Recognition of a UPF0033 domain by an antibody Fv

An aspartate on a loop, directly after a glutamate, gives this site a distinctly acidic corner, with strands and a partly hydrophobic helix nearby. The target is a UPF0033 domain-containing protein from Euryarchaeota, possibly a single domain of it, and the binder is an antibody Fv. All structures and outcomes here are computed rather than measured, and real binding may differ.

Target sequence: MELKLKQIEDGVFELDVRGNACPFPQIYTELALKKIGDARLEIITDNPPSARDLPIVLKKRGYQVESEKEGDHWRIKIWK

Starting Fv: VH: EVQLVESGAEVKKPGASVKVSCKASGYTFTDYLMHWVRQAPGQRLEWMGWINPDSGKTKYSQKFQDRVTITRDTSASTAYMELSSLRSEDTAIYYCARLSLGITLYGEDDDDSKNAYWGQGTLVTVSS VL: QSALTQPASVSGSPGQSITISCTGTSSNDVRFASISWFQQHPGKAPKLMLYDVSKRPSGVSSRFSGSKSGNTASLTISGLQAEDEADYYCSSRDINSKRVFGGGTKLTVL

Modelled complex:
């Protein structure tokens, strides 16, 4: 809704989707990937099912994905 | 209206340092990277580095990484570039630039978020 | 040598179309990169003409178009006008989030 892609590095965008339940973390991630083209994306989620499942789904679609837990949330890095 | 206003021209001796400021207005300063790019007379554009004004993170060109420091003051919406150990070949116009595009996840991005903005340039002359 | 290779100069007559190329190197492959193009008149700051390969910001004439094929991005200016005489730079980012500019192309309108 009011979600904003922040460019945290040249060619790297961050999207904070904490506080969202399924299926919204995946929906927002897919929308962001469509909008940023070939840039890299970092998703911040506090939803464990999304942290587990997004890497699997995105790898099947040809993305490289790394997920790292950072305290009370996960940072999921996505690129091609 | 987005504006980047740089500090005035500088004349320096070899071995000195220079610090150029870039005051941003017309947008949320912390939402966009700020780049520094220089151009010696008759020469190509050279990228020096960027700063993320929100986090303070920087990345520098390998050519300049030992001599350049980019900082910001978020309360003043101002970025700074300091170049030390100046040489005559550092004589150039130094630009700040917002080259990054803002992207709204829902809805349309505005024209300002899809554009680049450059400061007017700061001439730094290094001579004996 | 520049990480993005551009011809040093191109020329054309008023009304013609010209194309300026921007080719990546092995260290800066442009096949998967977003490419921007900047126009710079003497004594002026650069102006963004195209972003994301082919998109025009507001205020840029539709005479300016862009494309990418393999490791080469192209800027095409149709209906060439005297005011198009300027330097043109392509730009992208590398895998380490560092900005790269091409060496620049001087366009002369004869």
């Amino acid at each position: 809704m009011e979600l904003k892609l922040k460019q945290i590095e040249d060619g790297v965008f961050e999207l904070d989707v904490r506080g969202n339940a399924c299926p919204f973390p995946q929906i927002y991630t897919e929308l962001a990937l469509k909008k940023i083209g070939d840039a890299r994306l970092e998703i911040i989620t506090d939803n464990p099912p999304s942290a587990r499942d997004l890497p699997i789904v995105l790898k099947k679609r040809g993305y490289q994905v790394e997920s790292e837990k950072e305290g009370d949330h996960w940072r999921i890095k996505i690129w091609k | 209206e987005v504006q980047l206003v740089e500090s005035g021209a500088e004349v320096k001796k070899p071995g000195a340092s220079v610090k150029v400021s870039c005051k941003a207005s017309g947008y949320t300063f912390t939402d966009y990277l700020m780049h520094w790019v220089r151009q010696a007379p008759g020469q190509r554009l050279e990228w020096m580095g960027w700063i993320n004004p929100d986090s303070g993170k920087t990345k520098y060109s390998q050519k300049f990484q030992d001599r350049v420091t980019i900082t910001r003051d978020t309360s003043a919406s101002t970025a700074y570039m300091e170049l030390s150990s100046l040489r005559s070949e550092d004589t150039a116009i130094y630009y700040c630039a917002r080259l990054s595009l803002g992207i709204t996840l829902y809805g349309e991005d505005d024209d300002d978020s899809k554009n680049a903005y450059w400061g007017q340039g700061t001439l730094v002359t290094v001579s004996s | 040598q520049s990480a993005l290779t551009q011809p040093a100069s191109v020329s054309g007559s008023p009304g013609q179309s010209i194309t300026i190329s921007c080719t990546g190197t092995s260290s800066n492959d442009v096949r998967f990169a977003s490419i921007s193009w900047f126009q710079q008149h003497p004594g002026k700051a650069p102006k963004l003409m195209l972003y994301d390969v082919s998109k025009r910001p507001s205020g840029v004439s539709s005479r300016f178009s862009g494309s990418k094929s393999g490791n080469t991005a192209s800027l095409t200016i149709s209906g060439l006008q005297a005011e198009d005489e300027a330097d043109y730079y392509c730009s992208s980012r590398d895998i380490n989030s560092k900005r790269v500019f091409g060496g620049g192309t001087k366009l002369t309108v004869l």

Binder residues are marked HC (heavy chain) or LC (light chain), and unmarked residues belong to the target. Numbering is sequential along each chain. Each mutant is compared with the parent sequence, the best design up to that point.

1. HC p.Asn52Ile with HC p.Ser100Lys gives a far poorer predicted binder. The isoleucine rests against Ile8 but cannot reproduce the asparagine's hydrogen bond to its backbone, and the lysine only grazes Gln7, to which the serine hydrogen-bonds. These losses plausibly outweigh a new bond from LC Arg93 to the Asp38 backbone, although neither mutation can be singled out.

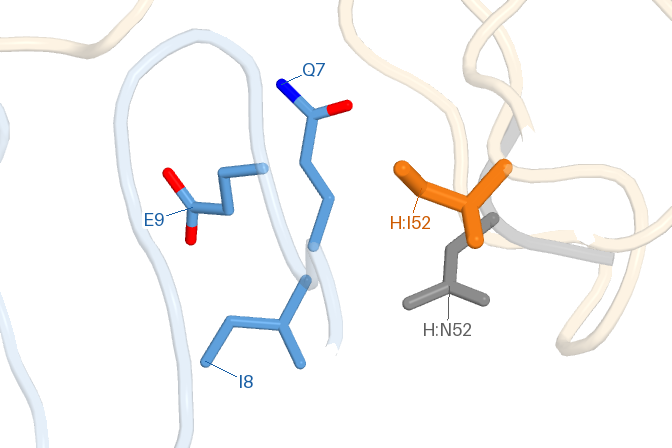
HC p.Asn52Ile is shown beside Gln7, Ile8 and Glu9, with the old side chain gray, the new one orange and target residues blue. These views use one predicted model apiece and draw its polar contacts as dashes; the text goes by what most predictions agree on, which may be fewer bonds.

2. With HC p.Trp50Lys and LC p.Arg99Asn, the modelled interface deteriorates sharply. In the parent sequence, the tryptophan lies against Glu9 and Asp10, and the arginine forms a salt bridge with Asp10. The mutant cannot be placed reliably on the target, so it is only an inference that a flexible lysine and a neutral amide substitute poorly here.

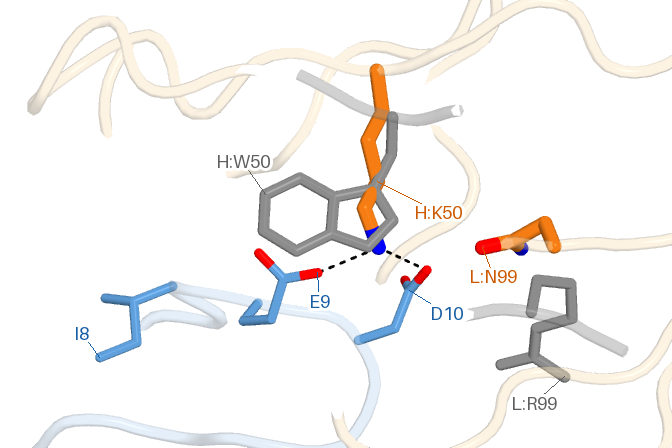
HC p.Trp50Lys and LC p.Arg99Asn are shown with Ile8, Glu9 and Asp10.

3. The combination of HC p.Asp31Gly and LC p.Ser97Ile is strongly disfavored by the calculation. Glycine cannot keep the aspartate's salt bridge to Lys4, and isoleucine lacks the hydroxyl with which the serine bonds to Glu9 and the Asp10 backbone. No dependable binding geometry emerges to show which loss matters more.

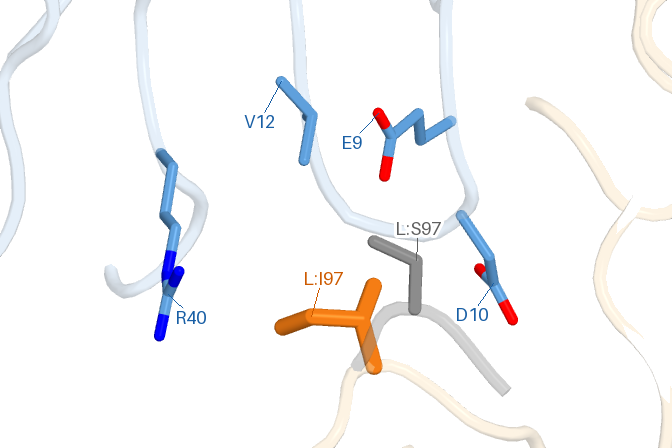
LC p.Ser97Ile is shown with Glu9, Asp10, Val12 and Arg40.

4. HC p.Leu33Val and LC p.Arg99Glu make the modelled interaction much weaker. The shorter valine touches Gln7 and Glu9, whereas the leucine touches Glu9 and Asp10. The glutamate replaces a salt bridge to Asp10 with a nearby negative charge. Repulsion is a likely cause, though the valine may contribute.

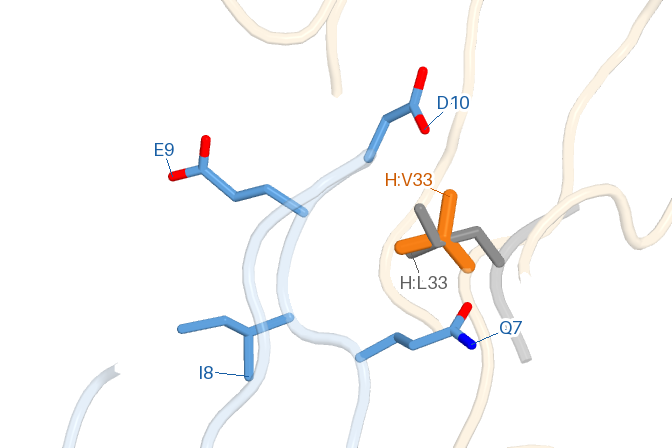
HC p.Leu33Val is shown with Gln7, Ile8, Glu9 and Asp10.

5. Together, HC p.Leu33Arg and LC p.Ser34Asn are expected to hurt greatly. The original leucine sits against Glu9 and Asp10, while the serine only brushes Asp38. Arginine might seem suited to acidic neighbors, yet the mutant finds no well-defined position on the target. It may be too long for the space, but no new contacts are available to confirm this.

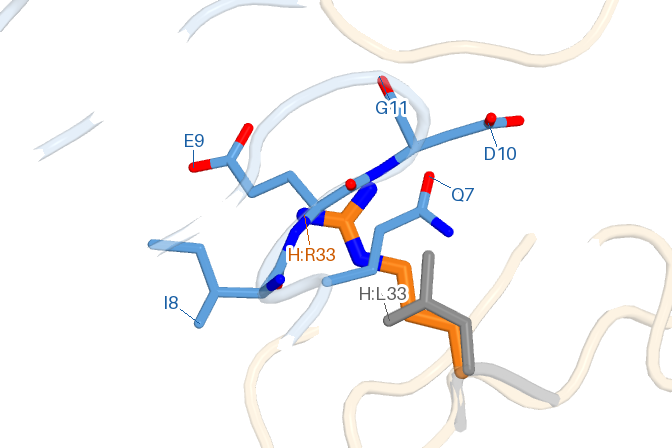
HC p.Leu33Arg, laid onto the parent's pose, is shown with Gln7 through Gly11.

6. The mutant carrying HC p.Leu33Ala and HC p.His35Asp is a much poorer predicted binder. Its placement is uncertain, so any explanation rests on the parent structure. Alanine would remove much of the leucine's surface against Glu9 and Asp10, and aspartate would put a negative charge where the histidine lightly touches Asp10.

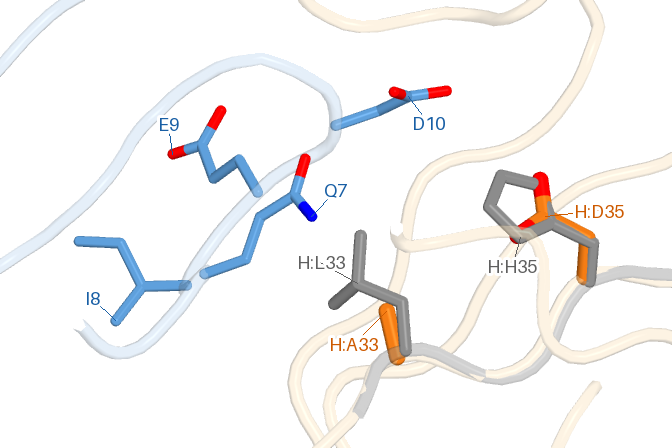
HC p.Leu33Ala and HC p.His35Asp, laid onto the parent's pose, are shown with Gln7 through Asp10.

7. With LC p.Ser34Ala and LC p.Arg93Leu, the modelled interaction gets weaker. Alanine, like serine, hardly reaches Asp38. Leucine keeps the arginine's contact with Asp10 but loses those with Gly11 and Ala39, along with the salt bridge to Asp38. This makes the arginine's removal the likelier cause.

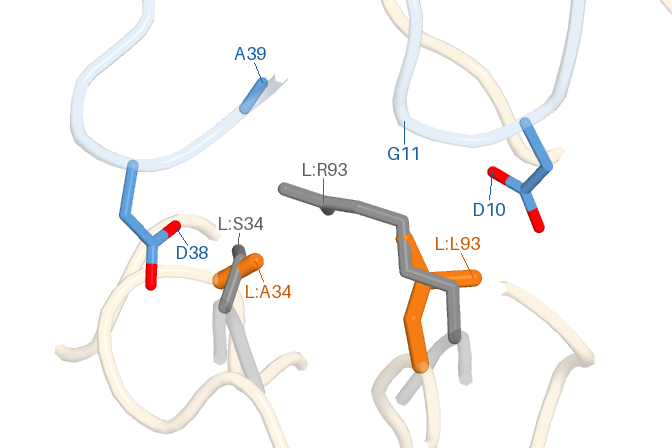
LC p.Arg93Leu and LC p.Ser34Ala are shown with Asp10, Gly11, Asp38 and Ala39.

8. HC p.Asp31Ser and LC p.Phe32Asp leave predicted binding about the same, and the parent sequence stands. The salt bridge to Lys4 disappears, and LC position 32 remains at the fringe of Asp38. Elsewhere, HC Asp54 settles against Lys6, HC Thr104 against Lys4 and HC Leu105 against Leu5. The bridge appears dispensable, or at least readily offset.

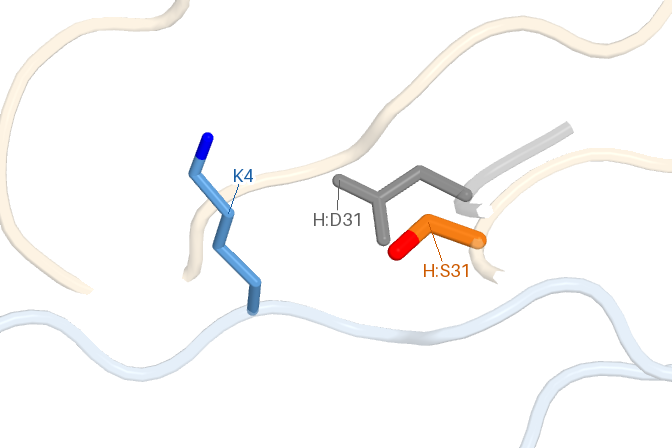
HC p.Asp31Ser is shown with Lys4.

9. The pairing of HC p.Ser100Gly and LC p.Ile95Leu is neither favored nor disfavored by the calculation, and is not retained. Glycine gives up the hydrogen bond to Gln7, leucine skims Arg40 as isoleucine does, and HC Asp54 gains contact with Lys6. Loss of the serine's bond therefore seems insufficient to explain the first mutant.

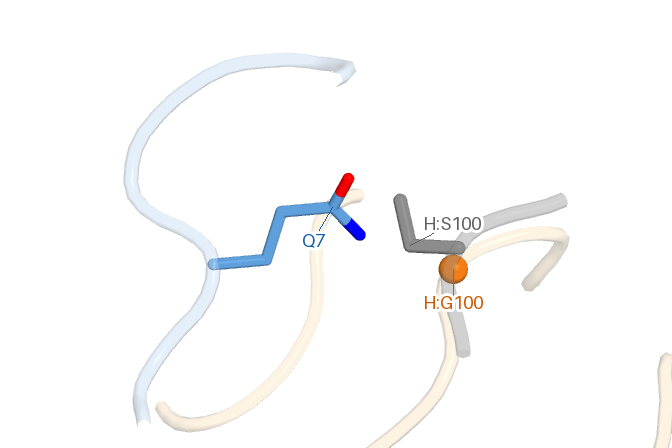
HC p.Ser100Gly is shown with Gln7.

10. HC p.Ser100Tyr and HC p.Tyr106Phe are expected to make little difference, and the parent sequence is kept. The Gln7 hydrogen bond is again lost, this time with a bulky replacement. Phenylalanine preserves the contacts of HC Tyr106 with Tyr28 and Leu31 on the helix, suggesting that the ring suffices without its hydroxyl.

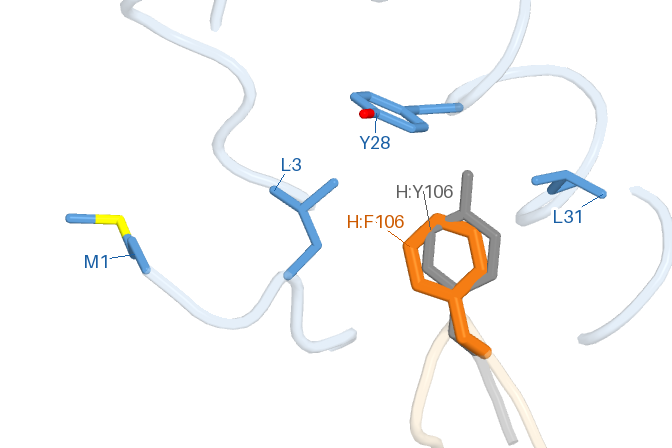
HC p.Tyr106Phe is shown with Met1, Leu3, Tyr28 and Leu31.

11. With LC p.Ala33Asn and LC p.Ile95Tyr, the modelled interaction is about as strong as before, and neither is carried forward. The alanine's backbone hydrogen bond to Asp38 is lost, as is the contact of LC Arg93 with Ala39, while the tyrosine stays marginal to Arg40. This edge of the interface seems tolerant.

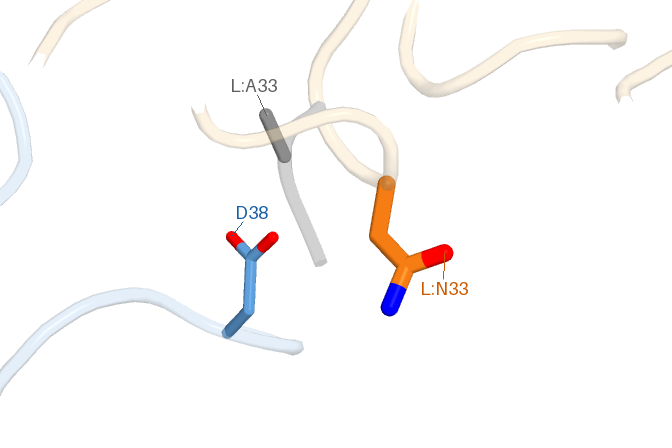
LC p.Ala33Asn is shown with Asp38, with the old binder laid onto the new pose.

12. With HC p.Leu101Thr and HC p.Asn115Thr, the modelled interface improves, and this mutant becomes the parent sequence. The mutated residues' own contacts do not explain why: HC position 101 still only grazes Gln7 and Phe13, and HC position 115 has no lasting target contact. However, HC Asp109 gains a salt bridge to Lys35, and LC Ala33 nestles against Asp38. An indirect adjustment of the third heavy-chain loop, CDR-H3, which holds both mutations, is plausible.

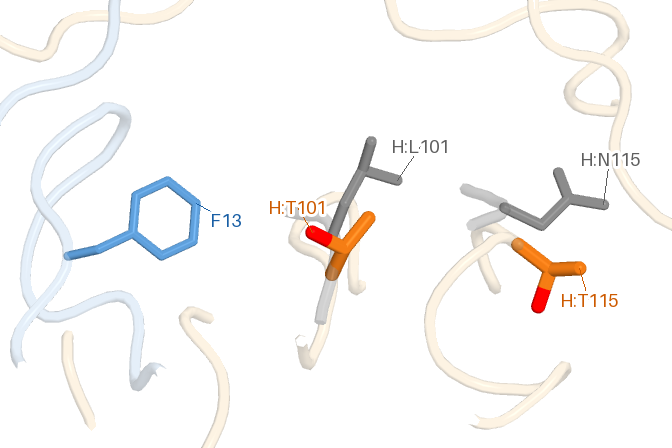
HC p.Leu101Thr and HC p.Asn115Thr are shown with Phe13.

13. LC p.Ile95Thr with LC p.Ser97Val yields a far poorer predicted binder. Threonine remains peripheral to Arg40. Valine still touches Asp10 but loses the serine's hydrogen bonds to Glu9 and the Asp10 backbone. The salt bridge from HC Lys59 to Glu9 also goes, and LC Arg31 leaves Asp38 and Arg40. Since LC position 95 tolerates other replacements, the missing hydroxyl is the main suspect, consistent with the third mutant.

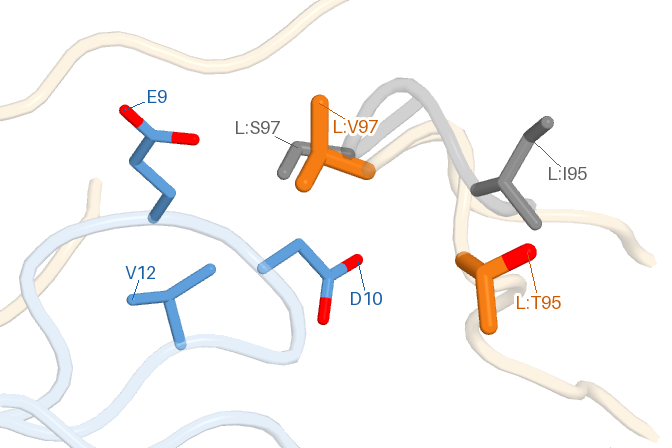
LC p.Ser97Val and LC p.Ile95Thr are shown with Glu9, Asp10 and Val12.

14. HC p.Thr104Val and LC p.Arg93Lys are jointly expected to hurt severely. Valine keeps the backbone hydrogen bond to Lys35 and adds contact with Glu2, while HC Thr101 meets Gln7. Lysine still lies against Asp10 and Gly11 but forms no salt bridge to Asp38, and LC Ala33 loses its hold on that residue too. The valine may share responsibility, but positive charge alone seems unable to replace arginine's reach and forked tip.

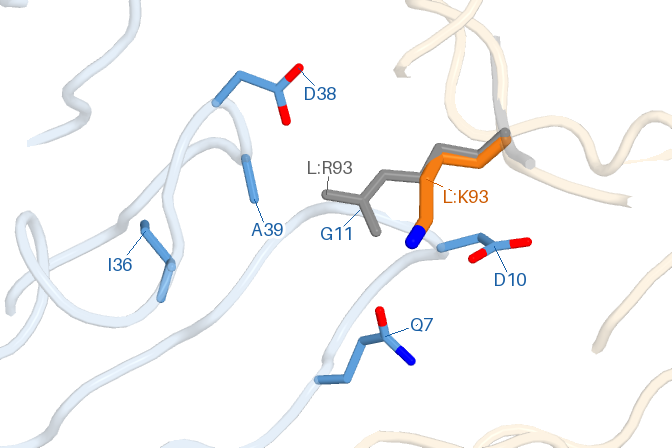
LC p.Arg93Lys is shown with Gln7, Asp10, Gly11, Ile36, Asp38 and Ala39.

15. HC p.Ser100Thr and HC p.Gly102Pro make the modelled interaction stronger, and both are kept. The glycine scarcely meets Lys4 and Leu5, whereas proline rests on Phe13 and Lys35. HC position 100 loosens its contact with Gln7, but HC Thr101 now hydrogen-bonds to it, and HC Thr104 adds a bond to Lys35. HC Ile103 trades packing against Leu5 and Phe13 for Lys4, which loses its salt bridge to HC Asp31. Proline may both fill space and stiffen the loop, though its effect is not separated from the threonine's.

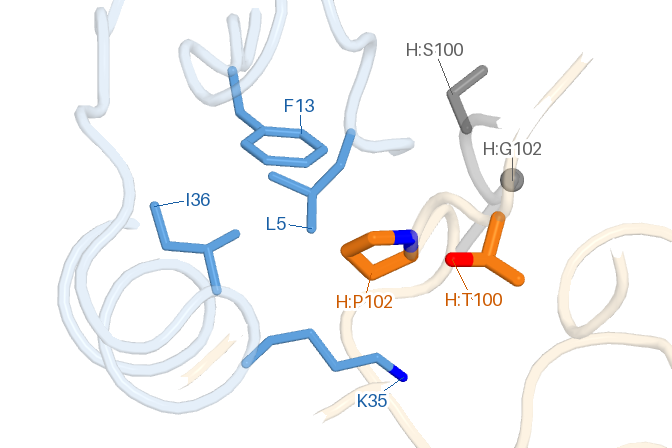
HC p.Gly102Pro and HC p.Ser100Thr are shown with Leu5, Phe13, Lys35 and Ile36, with the old binder laid onto the new pose.

The best design overall combines HC p.Ser100Thr, HC p.Leu101Thr, HC p.Gly102Pro and HC p.Asn115Thr, all in CDR-H3. It is a far better predicted binder than the starting Fv, and its interface is modelled with confidence.

Final Fv: VH: EVQLVESGAEVKKPGASVKVSCKASGYTFTDYLMHWVRQAPGQRLEWMGWINPDSGKTKYSQKFQDRVTITRDTSASTAYMELSSLRSEDTAIYYCARLTTPITLYGEDDDDSKTAYWGQGTLVTVSS VL: QSALTQPASVSGSPGQSITISCTGTSSNDVRFASISWFQQHPGKAPKLMLYDVSKRPSGVSSRFSGSKSGNTASLTISGLQAEDEADYYCSSRDINSKRVFGGGTKLTVL

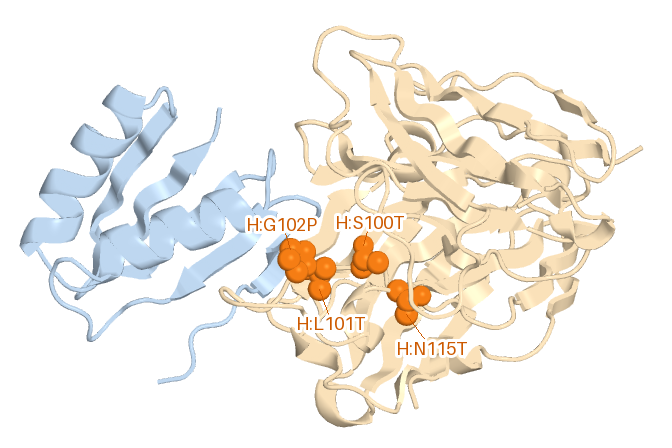
The final complex is shown with the target pale blue, the binder pale orange and side chains that differ from the start as orange spheres.

Around the acidic Glu9, Asp10 and Asp38, the predictions favor precise polar partners: arginines at LC positions 93 and 99 and a small hydroxyl at LC position 97, supported by HC Lys57 and HC Lys59. HC Leu33 and HC Trp50 supply packing surface, and HC Asn52 bonds to the strand backbone. Because the mutations come in pairs, these individual assignments remain inferences.

Toward the helix, the favored design presents HC Thr101 to Gln7, HC Pro102 to Phe13 and Lys35, and HC Thr104 and HC Asp109 to Lys35. HC Ile103 pairs with the Leu5 backbone, HC Leu105 occupies a hydrophobic patch, and either tyrosine or phenylalanine serves at HC position 106. The predictions allow some variety at HC position 100 and LC position 95. They disfavor designs that put negative charge near Asp10, exchange LC Ser97 for a hydrophobic residue, or replace LC Arg93, even with lysine.